The target is an SsgA family sporulation/cell division regulator from an unclassified Kitasatospora.

Target sequence: MTTRTRVTTAVTAELLLPDAVRLPVRSTWRYDCGDPFAVHVDFDVEPGISEHWTFSRDLLAEGLDVPAGYGDVLIEPEAGHQHVLLILRGVDGSTAVLRAGCAGLQEFLRRSFAGVPSGGEQYRADLDEWIRAALDNGGLDSGGQTPSSHR

Starting nanobody, numbered sequentially along the chain: EVQLVESGGGLVQAGDSLRLSCTASGRTINNRRVAWFRQAPGKEREFVSVIIPGFGYTDYADSVRGRFSISADSAKNTVYLQMNSLKPEDTAVYYCAVLKPGQLSSSYTDEDVDHWGQGTQVTVSS

The two are predicted to dock like this:
């Protein structure tokens, strides 16, 4: 198989709380070419407790430049583009607001795009699936079923 | 460019309810901060409420908290302000606005606004 792209970057963030309270949190951002359209982030909110989020890589890339939102994630650059706001709606309907440094996220994305370029995500996912099907069956053809999911 | 049209204003009695609507055209407002401001005669325009329509984030000025409720219909590109328990001091022209991104706050001013609607009059008689 081909070399797999996996990127991990730690980015310091702040959880914005009522009454202008800001709680520093560590965020760990991950990209894996096996899930080529998505980024994964864990926010370490308390010792031993992390909140996991998954959303579009393209959404993150857009949100570092201009306000961008999809589903439960909105990303807005601050004036000066040194930080972004991450506005996250939880399944309980509550909203969390985090502030993260743009430079770290830009480097994370640069590394992810170096491994899987923008626009190349579907080809990579399709190729991996085709190779897996070929190895399992000794053949190349799989009927009219299309097992793709997009986020 | 976005255009904002407010509707639903009118004359009501103290204690009544009224629902304002703000419909946007030109582009979606579902991932933008959309706010209501109001301007009473002889006073400065003041923040009333804000929503991010696609995300359920809402906030209110203290003077209306518990009486007013902001909501949205993303499919209609529309934001609503439900005003309950109206008081004569709520009499004002109410403006819909799209705010500049990049800072969440419990208080906004005219300088935080990208686009204004034309306004709709609400009059509450005693």
């Amino acid at each position: 198989m081909t070399t797999r792209t996996r990127v991990t970057t730690a980015v310091t963030a702040e959880l914005l709380l009522p009454d202008a309270v800001r709680l520093p949190v560590r965020s760990t951002w991950r990209y894996d070419c096996g899930d080529p359209f998505a980024v994964h982030v864990d926010f370490d909110v308390e010792p031993g407790i992390s909140e996991h989020w998954t959303f579009s890589r393209d959404l993150l890339a857009e949100g570092l430049d201009v306000p961008a939102g999809y589903g439960d994630v909105l990303i807005e650059p601050e004036a000066g583009h040194q930080h972004v706001l991450l506005i996250l709606r939880g399944v309980d309907g509550s909203t969390a607001v985090l502030r993260a440094g743009c430079a770290g996220l830009q480097e994370f994305l640069r590394r992810s795009f170096a491994g899987v370029p923008s626009g190349g995500e579907q080809y990579r996912a399709d190729l991996d699936e085709w190779i897996r099907a070929a190895l399992d069956n000794g053949g190349l053809d799989s009927g009219g079923q299309t097992p793709s999911s997009h986020r | 460019e976005v255009q904002l049209v407010e509707s639903g204003g009118g004359l009501v009695q103290a204690g009544d309810s009224l629902r304002l609507s703000c419909t946007a055209s030109g582009r979606t407002i579902n991932n933008r901060r959309v706010a209501w401001f109001r301007q009473a005669p002889g006073k400065e325009r003041e923040f009333v409420s804000v929503i991010i329509p696609g995300f359920g984030y809402t906030d209110y000025a203290d003077s209306v908290r518990g009486r007013f409720s902001i909501s949205a219909d993303s499919a209609k590109n529309t934001v609503y302000l439900q005003m309950n328990s109206l008081k004569p001091e709520d009499t004002a022209v109410y403006y819909c606005a799209v705010l500049k991104p990049g800072q969440l706050s419990s208080s906004y001013t005219d300088e935080d606004v990208d686009h204004w609607g034309q306004g709709t009059q609400v009059t509450v008689s005693s």

All the structures and binding effects here are computed, and it would take experiments to confirm them.

## Step 1: N31G

Q: Does N31G leave the nanobody's predicted affinity intact?

A: No, predicted affinity drops sharply. In the starting design, CDR1 residue Asn31 only grazes the target's Ala68, Gly69, Leu74 and Glu76, yet with glycine there the complex has no reliable pose. Such light contacts hardly explain the loss, though glycine may loosen the loop. The starting design remains the template, the best design so far, on which each mutation is made.

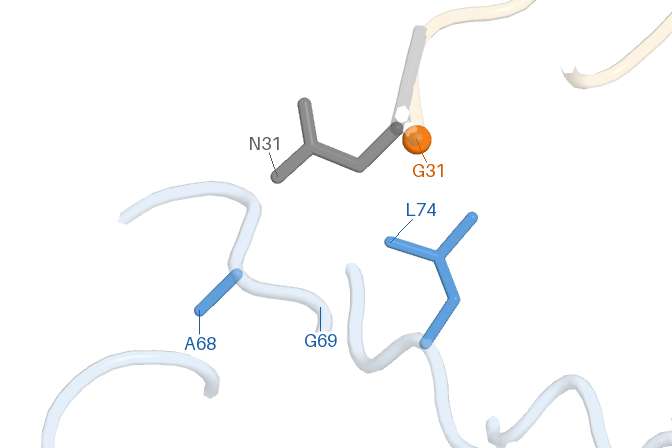
N31G laid onto the earlier pose near target Ala68, Gly69 and Leu74, with the old side chain gray, the new one orange and target residues blue. In every panel, a dashed line is a polar contact in that particular model; some don't hold up in repeat predictions, and the text doesn't count them.

## Step 2: R33K

Q: Which direction does the computed affinity move with R33K?

A: Steeply downward. Arg33, also in CDR1, forms a salt bridge with the target's Glu76. Lysine keeps the charge but replaces a flat, multi-donor guanidinium group with a single amine, and the binder no longer settles into a clear position. Positive charge alone is evidently not enough here. Arg33 stays.

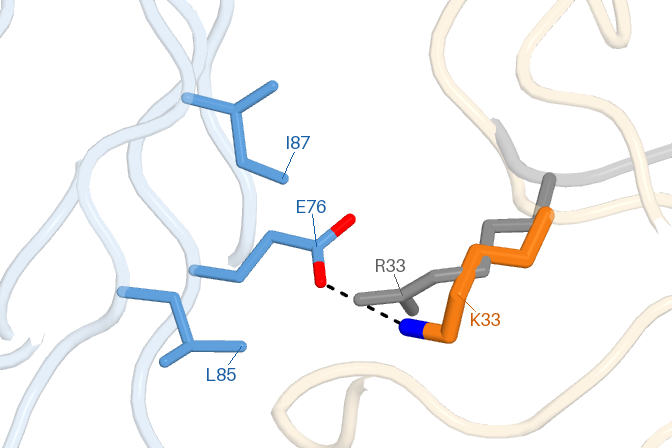
R33K with target Glu76, Leu85 and Ile87.

## Step 3: G54A

Q: What happens to binding in the G54A variant?

A: It likely goes down a long way. Gly54 sits in CDR2, just brushing the target's Gly71 and Arg89. Alanine adds only a methyl group, but no dependable complex is predicted. The contacts don't say why, and the mutation is dropped.

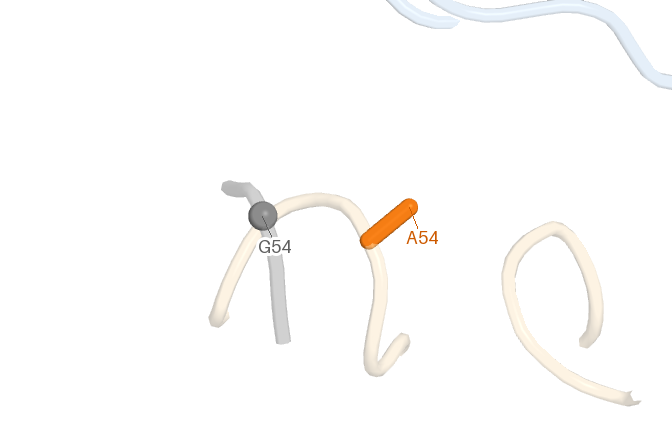
G54A, with no target residue close enough to be drawn.

## Step 4: G54E

Q: Would the G54E variant bind the target better or worse than the template?

A: Much worse, by prediction. An acidic side chain looks like a reasonable partner for the target's Arg89, which Gly54 lightly touches. With glutamate, however, the binding pose is uncertain, so no such pairing can be established. The template is unchanged.

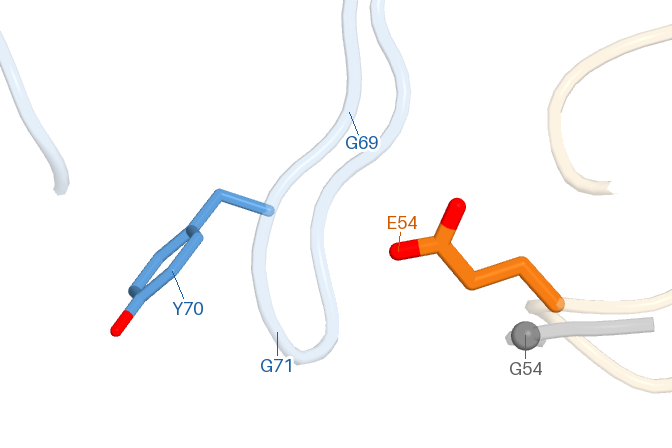
G54E with target Gly69, Tyr70 and Gly71.

## Step 5: G54D

Q: Does G54D preserve the modelled affinity?

A: It does more than that: modelled affinity increases. Glycine's faint contact gives way to a backbone hydrogen bond between Asp54 and the target's Arg89, although the binder's Ile52 loses its contact with target Leu74.

Glutamate carries the same charge and fares badly, so charge cannot be the whole explanation. Aspartate, like glycine, is comfortable in tight turns that suit alanine and glutamate less well, and it may hold CDR2 in a useful shape. G54D joins the template.

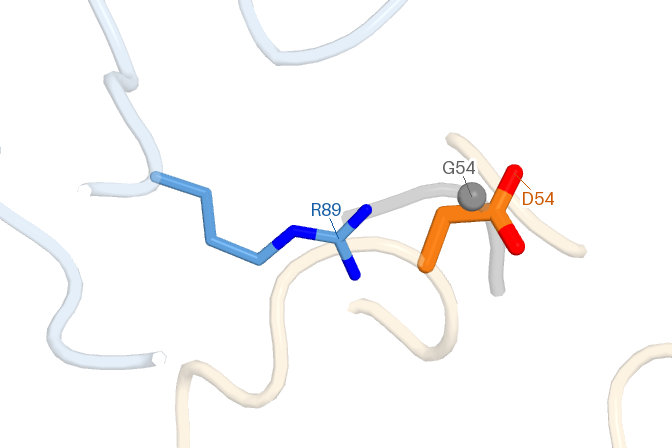
G54D with target Arg89.

## Step 6: R33E

Q: Which way does the predicted affinity go with R33E?

A: Upward. The salt bridge to the target's Glu76 is gone, and Glu33 puts a negative charge close to that acid, which would normally repel. The gains appear elsewhere. The binder's Tyr57 rests against target Thr95, its Leu104 meets target Ile87, and its Ser105 makes a backbone hydrogen bond with target Arg22.

Replacing the long arginine may let the other loops seat well enough to outweigh the repulsion. R33E is carried forward alongside G54D.

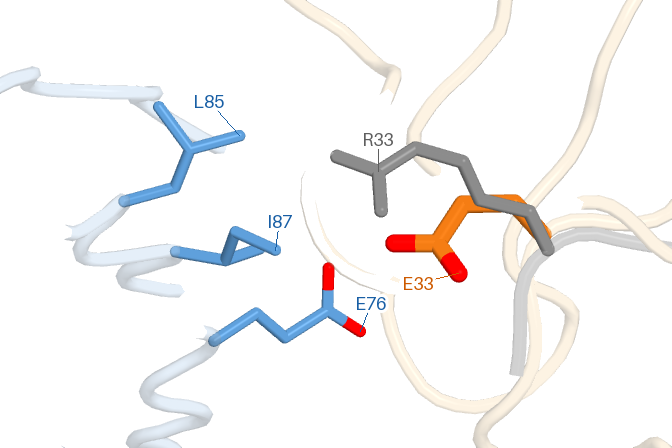
R33E with target Glu76, Leu85 and Ile87.

## Step 7: E33V

Q: How does binding respond to E33V?

A: It likely falls a great deal. Valine removes the like-charge pairing with the target's Glu76, but makes no lasting target contact of its own. Relieving repulsion is therefore not sufficient, and this short, branched, nonpolar side chain may simply fit the site poorly. The template keeps Glu33.

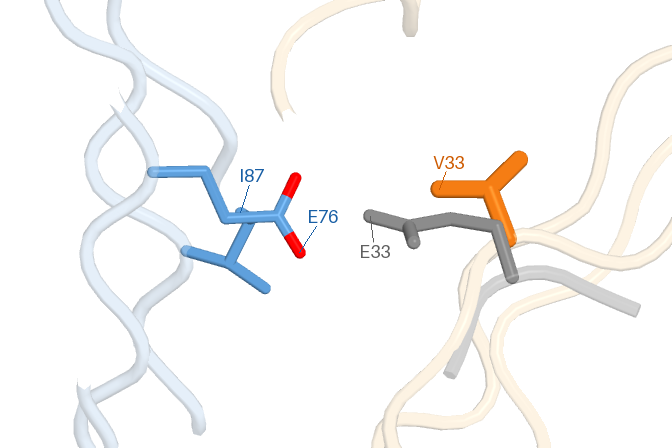
E33V with target Glu76 and Ile87.

## Step 8: P101Y

Q: Is the P101Y variant expected to bind better or worse than the template?

A: Worse. Pro101 in CDR3 lies against the target's Pro67 and Glu76. Tyrosine keeps both contacts and reaches target Pro77 too, while the binder's Leu104 picks up target Leu85.

The cost shows further along the loop, where Ser105 loses its hydrogen bonds to target Arg22 and Glu78. Trading a rigid proline for a bulky aromatic ring plausibly shifts CDR3, and the extra packing does not compensate. Pro101 stays.

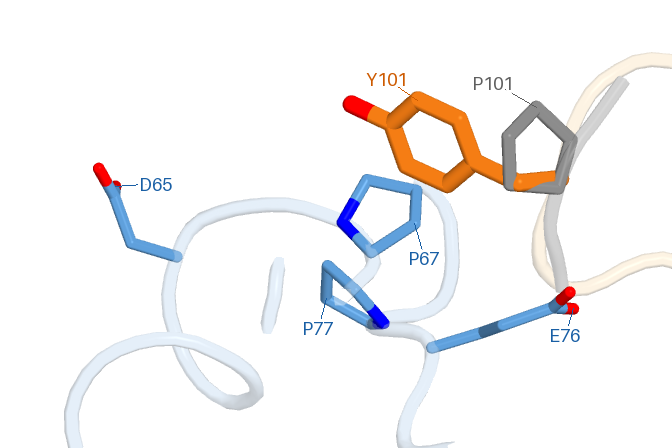
P101Y with target Asp65, Pro67, Glu76 and Pro77.

## Step 9: S105T

Q: Does the computed affinity survive S105T?

A: No, it drops heavily. Ser105 in CDR3 has a backbone hydrogen bond with the target's Arg22 and another hydrogen bond with its Glu78. Threonine still offers a hydroxyl, yet it makes neither bond and only skims Arg22. Its extra methyl group probably disturbs the local geometry. The template keeps serine.

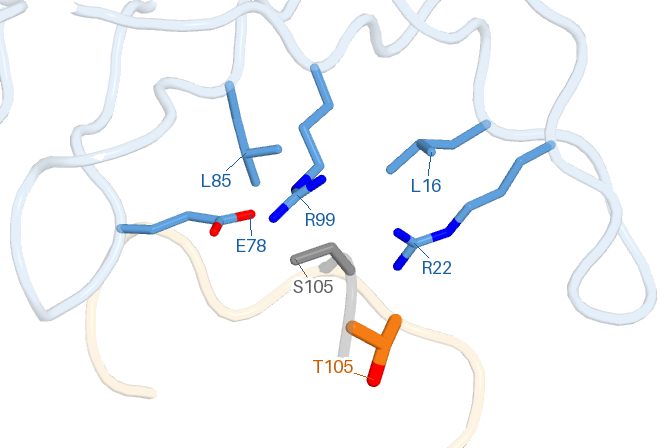
S105T with target Leu16, Arg22, Glu78, Leu85 and Arg99.

## Step 10: G102R

Q: In which direction does G102R move the predicted affinity?

A: Far downward. Gly102 in CDR3 makes a backbone hydrogen bond with the target's Glu76. Arginine might seem suited to an acidic neighbor, but the variant has no trustworthy pose. The close backbone approach probably leaves little room for so large a side chain. Gly102 is retained.

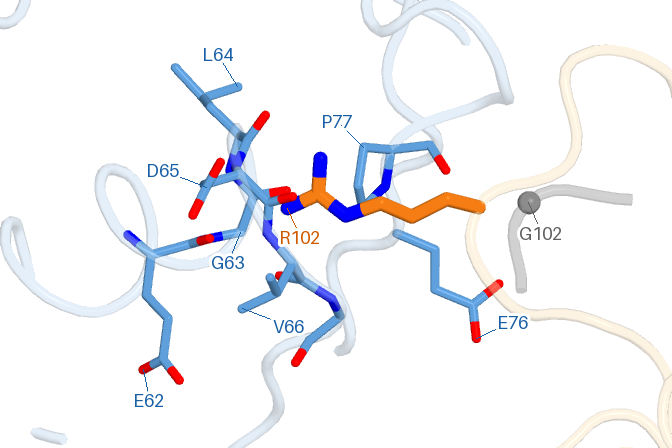
G102R laid onto the earlier pose, near target residues including Asp65, Pro67, Glu76 and Pro77.

## Step 11: Y57T

Q: What happens to binding with Y57T?

A: It likely weakens greatly. Tyr57 in CDR2 lies against Thr95 and Val97 on a target strand. With threonine, no convincing arrangement of the two proteins emerges. The smaller side chain presumably cannot cover the surface that the aromatic ring does, and the template keeps tyrosine.

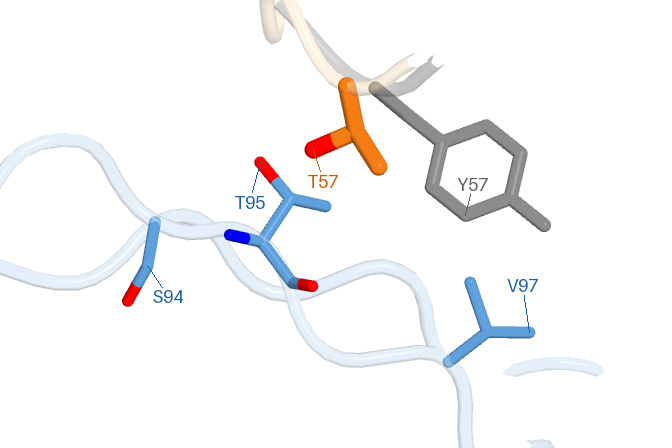
Y57T laid onto the earlier pose, with target Ser94, Thr95 and Val97.

## Step 12: E33H

Q: Would the E33H variant bind better or worse than the template?

A: Better, according to the prediction. Where Glu33 sets one acid beside another, His33 forms a hydrogen bond with the target's Glu76. CDR3 adjusts as well: Leu104 exchanges target Ile87 for Leu16, and Ser105 gives up its bonds to target Arg22 and Glu78.

Those two bonds are thus dispensable in this setting. Histidine may succeed because it is polar and can engage Glu76 without the length of arginine or lysine. The template now carries His33 and Asp54.

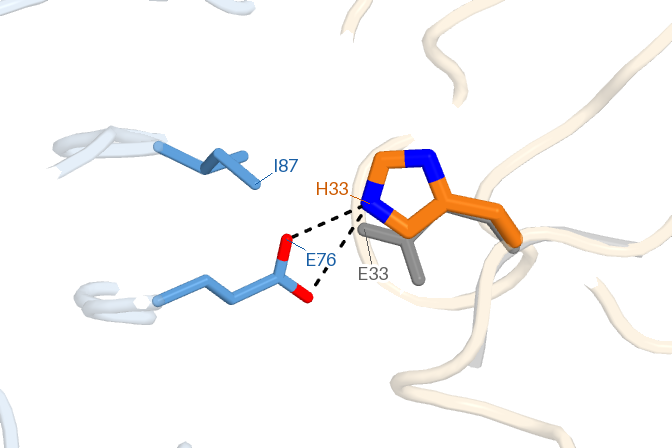
E33H with target Glu76 and Ile87.

## Step 13: F55Y

Q: Does F55Y leave the predicted affinity intact?

A: No, it falls steeply. Phe55 in CDR2 nestles against the target's Asp72, Val73, Leu74, Ile87 and Arg89, and makes backbone hydrogen bonds with Arg89 and Thr95. Tyrosine keeps most of this and adds a hydrogen bond to the backbone of Val73, but loses both interactions with Arg89. The binder's Pro101 also loses contact with target Glu76.

Accommodating the hydroxyl seems to displace the ring, costing more than the new bond returns. Phe55 stays.

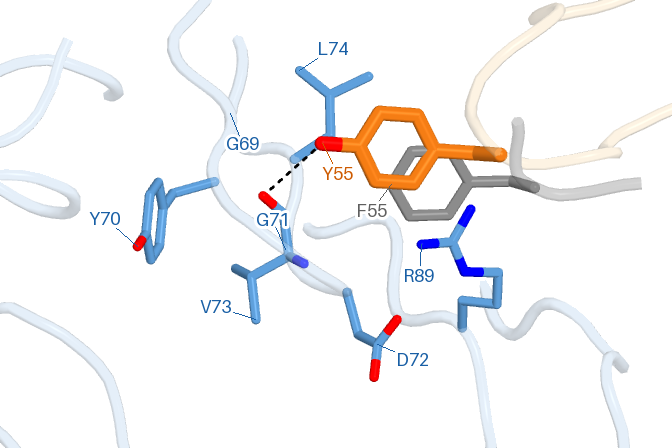
F55Y with target residues including Asp72, Val73, Leu74 and Arg89.

## Step 14: N31V

Q: Where does the modelled affinity go with N31V?

A: Downward. Asn31 lies at the edge of the interface, in faint contact with the target's Leu74 and Glu76. Val31 holds no consistent contact, although the binder's neighboring Arg32 now leans on Leu74. Since glycine also does poorly here, asparagine may matter more for shaping CDR1 than for touching the target. It remains in the template.

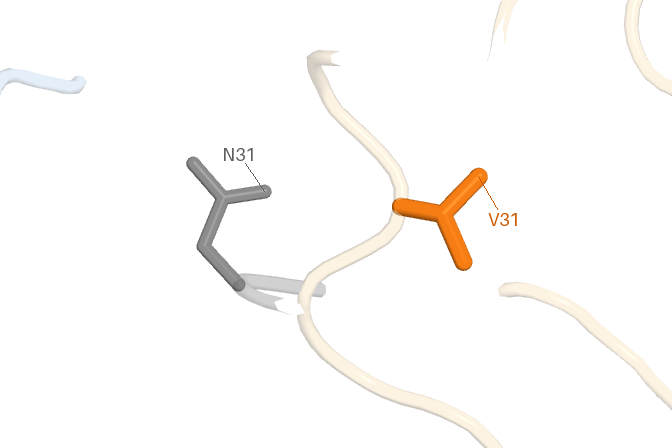
N31V with the old binder laid onto the new pose, and no target residue close enough to be drawn.

## Step 15: P101E

Q: What becomes of binding in the P101E variant?

A: It likely drops a long way. Pro101 sits against the target's Pro67 and Glu76, and with glutamate the pose can no longer be predicted with confidence. Both replacements tried here do worse, suggesting that proline's ring helps set the shape of CDR3. A negative charge near Glu76 may add to the damage. The mutation is not kept.

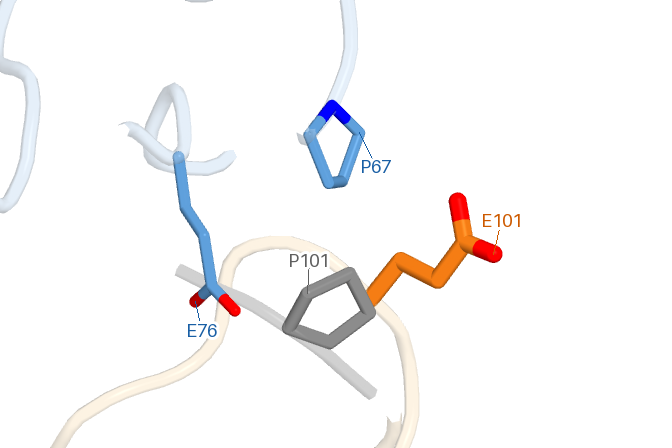
P101E with target Pro67 and Glu76.

## The resulting design

The best design is the one from step 12, which differs from the start by R33H and G54D. It is predicted to bind far better than the starting nanobody, with a confidently modelled interface.

Final sequence: EVQLVESGGGLVQAGDSLRLSCTASGRTINNRHVAWFRQAPGKEREFVSVIIPDFGYTDYADSVRGRFSISADSAKNTVYLQMNSLKPEDTAVYYCAVLKPGQLSSSYTDEDVDHWGQGTQVTVSS

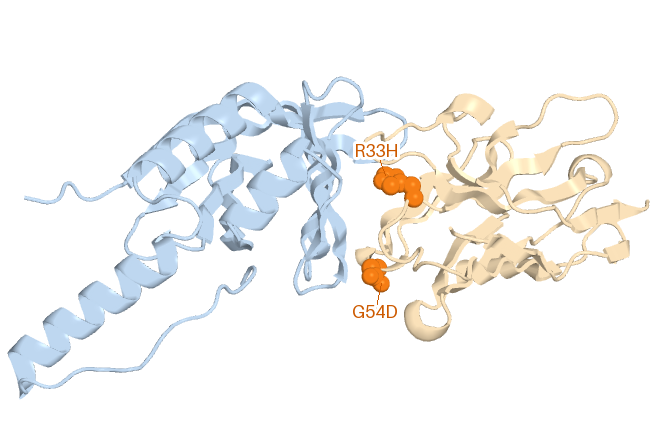
The whole final complex, with the target pale blue, the binder pale orange and the side chains that differ from the start as orange spheres.

## What this target wants from a binder

The predictions favor a CDR2 that combines aromatic packing with backbone hydrogen bonds. Phe55 is central, covering target Asp72 through Leu74, Ile87 and Arg89. Tyr57 supplies a large ring against target Val97, Ile52 adds nonpolar contact with target Ile87, and Asp54 makes a backbone bond with target Arg89.

Around the target's Glu76, they favor fit over simple charge matching. The binder's His33 provides a compact hydrogen-bonding partner, Gly102 lets the backbone come close, and rigid Pro101 lies against both Glu76 and Pro67. Further along CDR3, hydrophobic Leu104 meets target Leu16 and Val97. In the framework, Arg65 forms a salt bridge with target Asp19, which also has the binder's like-charged Asp62 nearby. Ile52, Asp62, Arg65 and Leu104 are never varied, so their preferences are untested.

The predictions disfavor lysine or valine at binder position 33, alanine or glutamate at 54, a small replacement for Tyr57, tyrosine or glutamate at 101, arginine at 102, and glycine or valine in place of Asn31. They also warn against assuming that conservative swaps are safe: R33K, F55Y and S105T each bring a large predicted loss.